Substitutions in a minibinder against a Dreissena polymorpha Sushi domain-containing protein

A loop tyrosine, offering both an aromatic ring and a hydroxyl group, marked the binding site on the Sushi domain-containing protein of Dreissena polymorpha. The site also included a helical stretch rich in leucine and phenylalanine, and a 69-residue minibinder with two helices lay across both regions. All structures and changes in binding came from a prediction model, and none was measured experimentally.

Target sequence: MCKYQLHYDLNEFLESLHFLPDCQNPPVLQNGFHNATPTTYNSTVMYSCNPGFTMFGENSITCLDTGNWSQMLVNCTIKGEIPEFVQ

Starting binder sequence: SDADLSEEEMEAIILELMAKIRPKMAELDATYASAEKAGKPVDEAKLRRILKQIAKMANRIKRLAALLQ

Predicted complex (target, then binder):
């Protein structure tokens, strides 16, 4: 199959899968960022902190079959500080 | 890692995954049809399992397609 035929067939195929739940844009992490990833059901978003910040909590969330992201339990705090709620 | 694959390998994997999804979509349709024929509520656990299998493969296709851009 040539490259242009695969691209055409792939776009049509992915269109047929729009019945899958989609969580849309992941929650924003203050002082951090997330990887580029699909946002459809069972996708995993990985968070990282900006330079100068330390990560606390769980660094990923998953798109649930409800169309909602799992709870974001990650925080980016300036190095040397502990998040208020972690004590 | 998918980023280490050649374009030819990525394309082959996409085609393989598309071929694996098609029978799962048919299984999904059959699950709805079976419940309707029996006059029973659809088996939600079975639907969720099939949807998850489709979603895993579809998400990998999307990641590979983005790498080919």
């Amino acid at each position: 199959m040539c490259k242009y035929q695969l691209h055409y067939d792939l776009n049509e195929f992915l269109e047929s899968l729009h019945f899958l739940p989609d969580c849309q844009n992941p929650p924003v992490l203050q002082n951090g960022f997330h990887n580029a990833t699909p946002t459809t059901y069972n996708s995993t978003v990985m968070y990282s902190c900006n330079p100068g910040f330390t990560m606390f909590g769980e660094n990923s969330i998953t798109c649930l079959d409800t169309g909602n992201w799992s709870q974001m339990l990650v925080n980016c705090t300036i190095k040397g500080e502990i998040p208020e709620f972690v004590q | 890692s998918d980023a280490d694959l050649s374009e030819e390998e990525m394309e082959a994997i996409i085609l393989e995954l598309m071929a694996k999804i098609r029978p799962k979509m048919a299984e999904l349709d059959a699950t709805y049809a079976s419940a309707e024929k029996a006059g029973k509520p659809v088996d939600e656990a079975k639907l969720r399992r099939i949807l998850k299998q489709i979603a895993k493969m579809a998400n990998r296709i999307k990641r590979l397609a983005a790498l080919l851009q």

The first design changed alanine 45 to lysine and alanine 55 to glycine in the binder's second helix. Ala45 had no consistent target contact, whereas Ala55 rested against target Tyr41. The pair scored far below the starting design, which remained the incumbent. No reliable bound arrangement emerged. Glycine may have removed a useful methyl group and loosened the helix, but its effect was not separated from that of the lysine.

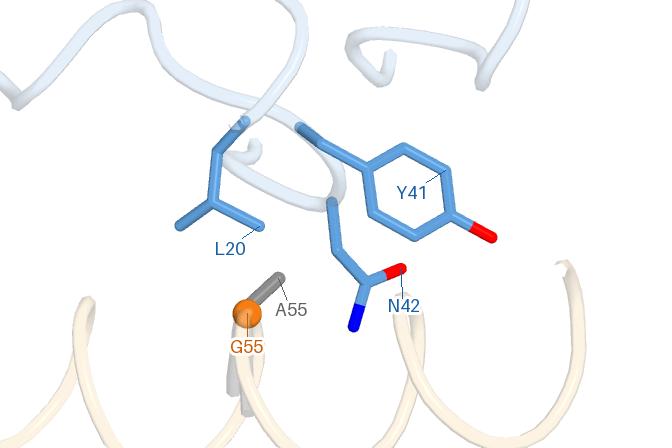
Binder alanine 55 to glycine is shown with target Leu20, Tyr41 and Asn42, with the old residue in gray, the new in orange and the target's in blue. Here and below, any dashes link polar atoms that lie close in one sampled model; a bond that most other predictions lack is treated as absent in the text.

Leucine 51 to arginine replaced a second-helix side chain that touched target Phe19. The substitution was predicted to be neutral and was not kept. Arg51 lay against target Leu20, while binder Ile61 gained target Leu10 and binder Ile54 lost target Phe19 and Leu20. The hydrocarbon stem of arginine may have partly stood in for leucine.

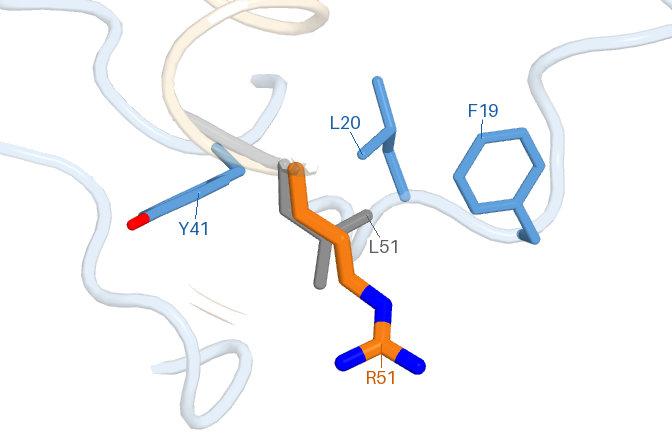
Binder leucine 51 to arginine is shown with target Phe19, Leu20 and Tyr41.

The next design combined arginine 63 to lysine with glutamine 69 to tyrosine. Arg63, in the second helix, touched target Pro38, and the terminal Gln69 had no regular partner. The calculation favored this design, which became the incumbent. Lys63 retained the proline contact, Tyr69 lay against target Lys3 and His7, and binder Ile61 reached target Leu10. The ring plausibly extended the interface, although this comparison alone could not divide the credit.

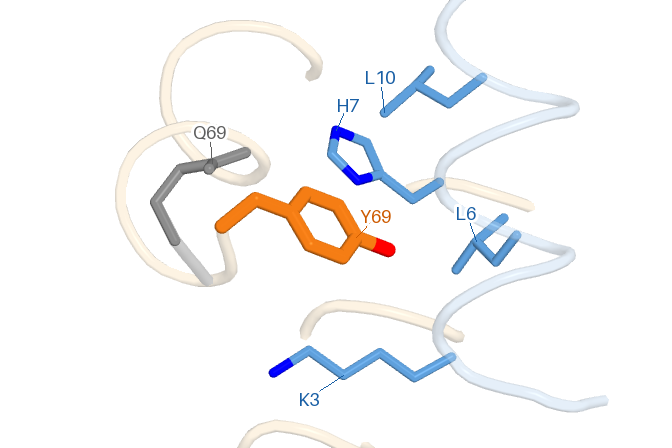
Binder glutamine 69 to tyrosine appears beside target Lys3, Leu6, His7 and Leu10.

Leucine 15 to threonine was paired with arginine 48 to aspartate. Leu15, in the first helix, covered target Met1 and Leu6, and Arg48, in the second, formed a salt bridge with target Asp65. The result was far inferior by the score. Thr15 only grazed Leu6, and binder Lys52 lost target Asn42. Asp48 hydrogen-bonded to target Tyr41 but placed its negative charge near Asp65. Charge repulsion and reduced hydrophobic contact could both have contributed.

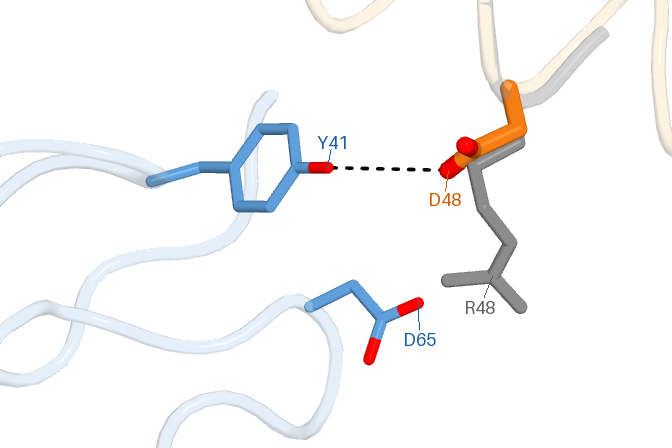
Binder arginine 48 to aspartate is drawn with target Tyr41 and Asp65.

Another design changed methionine 25 to arginine and alanine 55 to serine. Met25, in the first helix, contacted target Leu17, while Ala55 met target Tyr41. It scored below the incumbent. Arg25 hydrogen-bonded to the backbone of target Ser16 and touched target Phe19 instead of Leu17, and Ser55 stayed against Tyr41. Either substitution may have incurred a cost by bringing a polar group into a nonpolar contact.

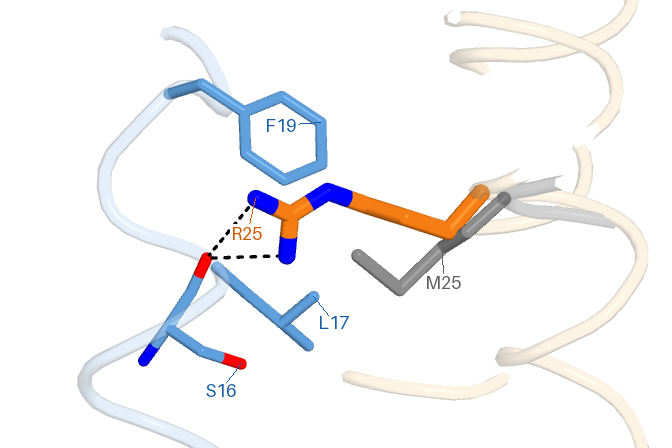
Binder methionine 25 to arginine is shown near target Ser16, Leu17 and Phe19.

Glutamate 7 to aspartate shortened a first-helix side chain that formed a salt bridge with target Lys3. The design scored about level with the incumbent, so Glu7 stayed. Asp7 preserved the bridge, and binder Met25 added a contact with target Phe19. The flexible lysine could apparently accommodate either length of acid.

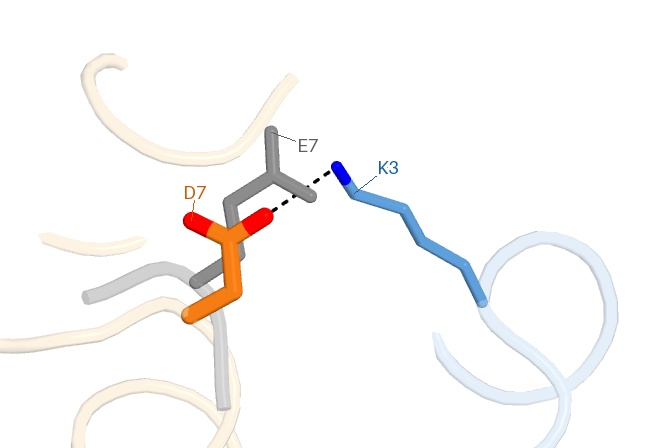
Binder glutamate 7 to aspartate appears with target Lys3.

Leucine 51 to tyrosine altered a residue that, in the incumbent, touched target Phe19, Leu20 and Tyr41. This substitution was disfavored by the calculation. Of those partners Tyr51 kept only Phe19, although binder Ala55 gained Leu20. The rigid ring with its polar tip may have fitted poorly between the target's loops.

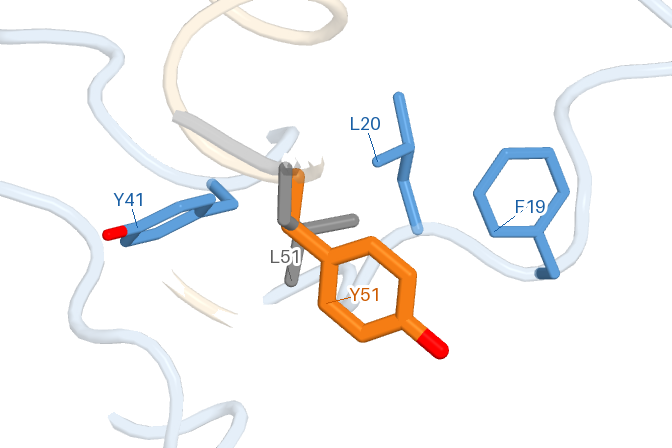
Binder leucine 51 to tyrosine is drawn with target Phe19, Leu20 and Tyr41.

Lysine 56 to leucine and leucine 68 to asparagine were made together in the second helix. Lys56 only brushed target Asn42, as Leu68 did target Lys3. The combination was predicted to be strongly deleterious. Both new residues kept those marginal contacts, and binder Glu7 added packing against Lys3, so the contacts did not explain the loss. Asparagine's low helix propensity was one possible cause.

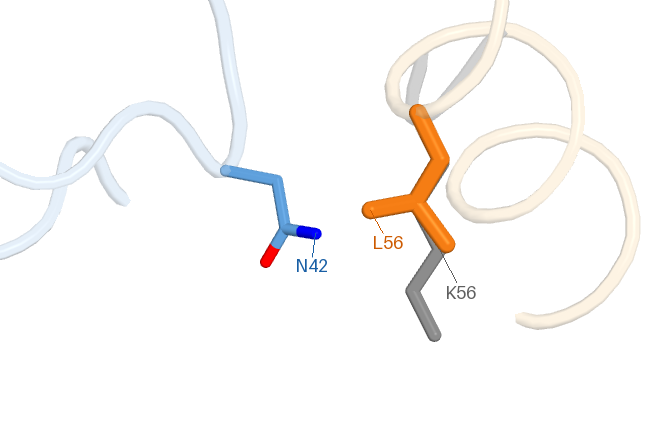
Binder lysine 56 to leucine is shown beside target Asn42.

Methionine 18 to lysine was combined with lysine 56 to tyrosine. Met18, in the first helix, lay against target Phe13, and Lys56 made glancing contact with target Asn42. The design scored far below the incumbent. The binder could not be placed with confidence, leaving no contacts to interpret. A charge facing the phenylalanine ring was a plausible liability, but position 56 had also changed in the preceding design and could not be excluded.

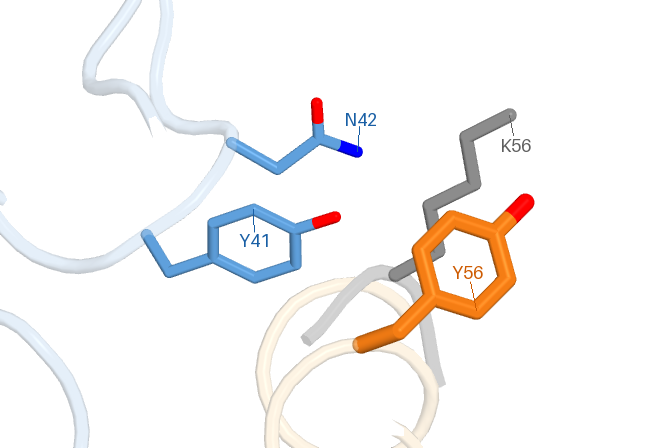
Binder lysine 56 to tyrosine appears with target Tyr41 and Asn42.

Methionine 25 to tyrosine put a ring in place of the flexible chain touching target Leu17. The calculation strongly disfavored it. Tyr25 hydrogen-bonded to target Ser16 and met target Phe19, but binder Ile14, Ile21 and Arg22 lost target Leu10, Leu17 and Phe13, respectively. Like arginine earlier, tyrosine traded Leu17 for a hydrogen bond and Phe19, suggesting that larger, polar-tipped residues here disturbed the seating of the first helix.

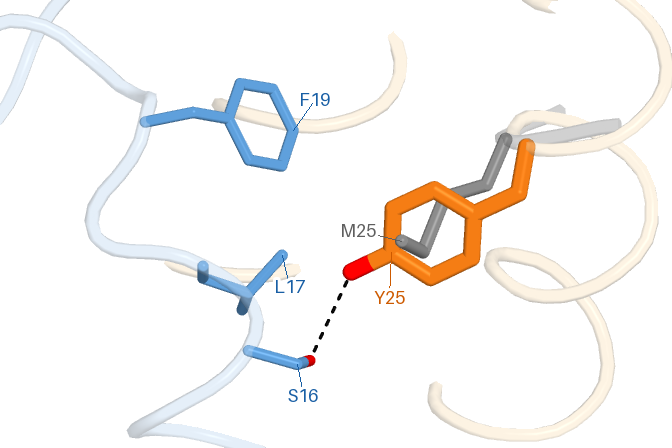
Binder methionine 25 to tyrosine is drawn with target Ser16, Leu17 and Phe19.

Isoleucine 54 to tyrosine changed a second-helix residue that rested on target Leu20. By the score, this design was far inferior. It yielded no dependable model of the complex. The space beside the target loop was probably too tight or too nonpolar for a phenol ring.

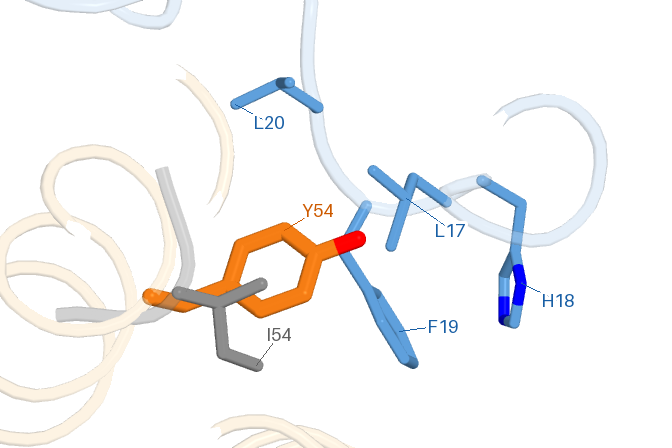
Binder isoleucine 54 to tyrosine is shown with target Leu17, His18, Phe19 and Leu20.

Glutamate 11 to methionine replaced a first-helix acid lying against target Leu6. The substitution was predicted to be beneficial and was carried forward. Met11 contacted target Cys2, Lys3 and Leu6. Nearby, binder Ile14 gained Leu6, binder Leu68 settled against Lys3, and binder Tyr69 hydrogen-bonded to the Lys3 backbone. A pliable, nonpolar chain probably suited this patch better than a carboxylate and let both helices close around it.

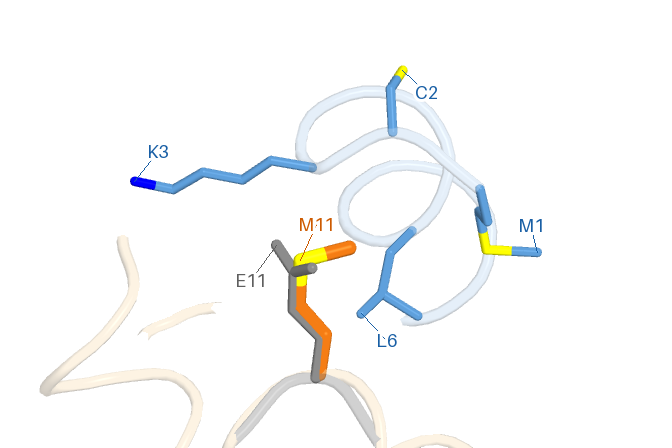
Binder glutamate 11 to methionine appears with target Met1, Cys2, Lys3 and Leu6.

Leucine 51 to tryptophan was paired with lysine 62 to arginine in the second helix. Leu51 touched target Phe19, Leu20 and Tyr41, and Lys62 touched target Leu14 and Pro38. The design scored above the incumbent and replaced it. Both positions kept their partners, with Trp51 adding target Pro21 and Asp65, and Arg62 adding packing and a hydrogen bond to target Thr40. Binder Ile54 exchanged target Phe19 for Leu17. The broad indole may have spanned the loops as tyrosine had not, but the arginine could equally have supplied the gain.

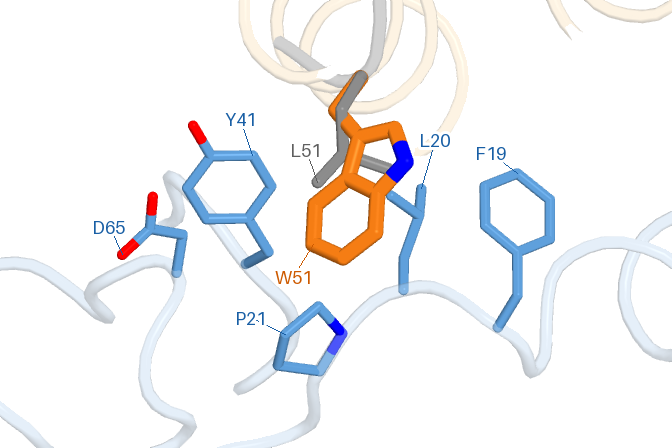
Binder leucine 51 to tryptophan is drawn with target Phe19, Leu20, Pro21, Tyr41 and Asp65.

Tyrosine 69 to glutamine restored the binder's original terminal residue. Tyr69 had lain against target Lys3 and His7 and hydrogen-bonded to their backbone. The reversion was inferior by the score. Gln69 scarcely reached His7, and binder Leu68 lost Lys3. This single substitution indicated that the tyrosine itself contributed, probably by anchoring the binder's end to the target helix.

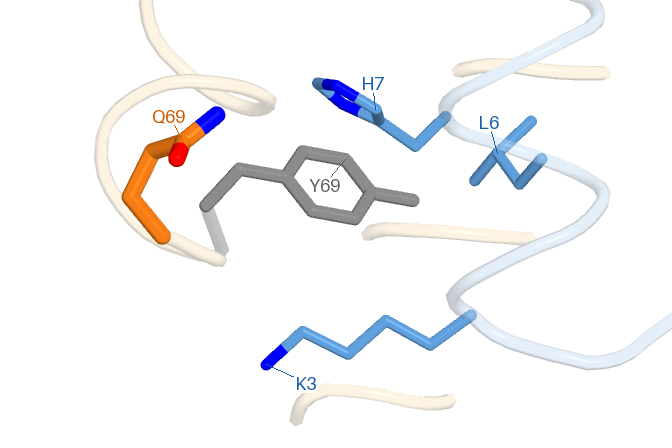
Binder tyrosine 69 to glutamine is shown near target Lys3, Leu6 and His7.

Methionine 11 to phenylalanine exchanged one hydrophobic residue for another at the contact with target Lys3 and Leu6. It scored below the incumbent. Phe11 kept both partners, but binder Ile14 lost Leu6 and binder Leu68 lost Lys3. The stiff ring may have held its neighbors away from the target, implying that shape mattered as well as hydrophobicity.

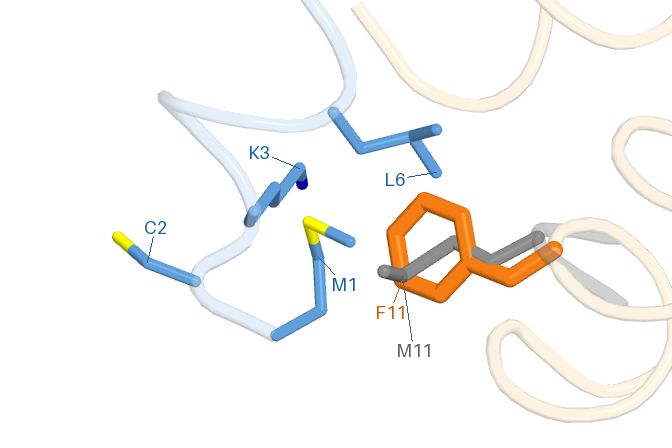
Binder methionine 11 to phenylalanine appears beside target Met1, Cys2, Lys3 and Leu6.

Glutamate 7 to tyrosine and arginine 22 to methionine were combined in the first helix. Glu7 was charge-paired with target Lys3, and Arg22 lay against target Phe13. The calculation disfavored the pair. Each new residue only skimmed its predecessor's partner, while binder Met11 and Leu68 lost Lys3 and binder Ile14 lost target Leu6. Removal of the salt bridge, of arginine's contact with the ring, or of both could have been responsible.

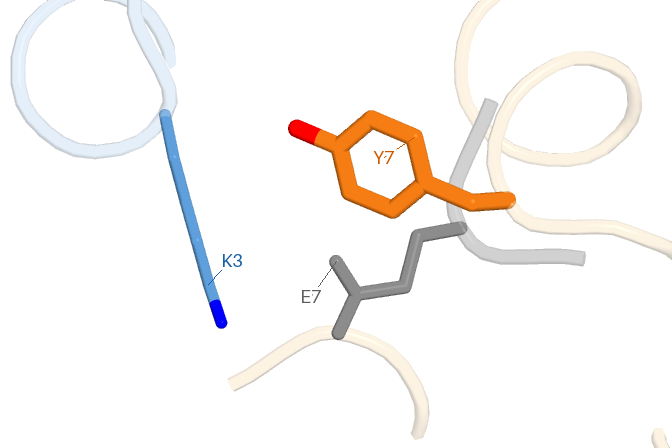
Binder glutamate 7 to tyrosine is drawn with target Lys3.

The best design overall carried glutamate 11 to methionine, leucine 51 to tryptophan, lysine 62 to arginine, arginine 63 to lysine and glutamine 69 to tyrosine. It scored far above the starting design, and its interface was predicted with confidence.

Final binder sequence: SDADLSEEEMMAIILELMAKIRPKMAELDATYASAEKAGKPVDEAKLRRIWKQIAKMANRIRKLAALLY

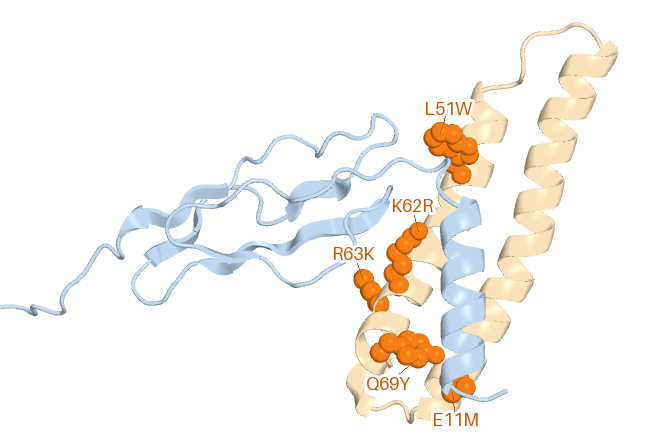
The whole final complex is shown with the target in pale blue, the binder in pale orange and the side chains that differ from the start as orange spheres.

Overall, the predictions favored a nonpolar binder face, formed by Met11, Ile14, Leu15, Met18, Ile21, Met25, Ile54 and Ile61, along target Leu6, Leu10, Phe13 and Leu17. Flexible methionine was preferred at binder positions 11 and 25. Around target Lys3, they favored tyrosine at binder position 69 and accepted either acid at position 7. Against the target loops, binder Trp51 and Arg62 were favored as a pair. The best design also retained binder Arg48 opposite target Asp65, the small Ala55 against target Tyr41, and the hydrogen bonds of Asn59, which was never varied, to target Thr40, Ser43 and the Tyr41 backbone.

The predictions disfavored tyrosine at binder positions 25, 51 and 54 and phenylalanine at 11, so added bulk appeared useful only where its shape fitted. Less certainly, because the substitutions came in pairs, they argued against an acid facing target Asp65, polar residues at binder positions 15, 18 and 68, and the replacement of binder Arg22, Ala55 or Lys56.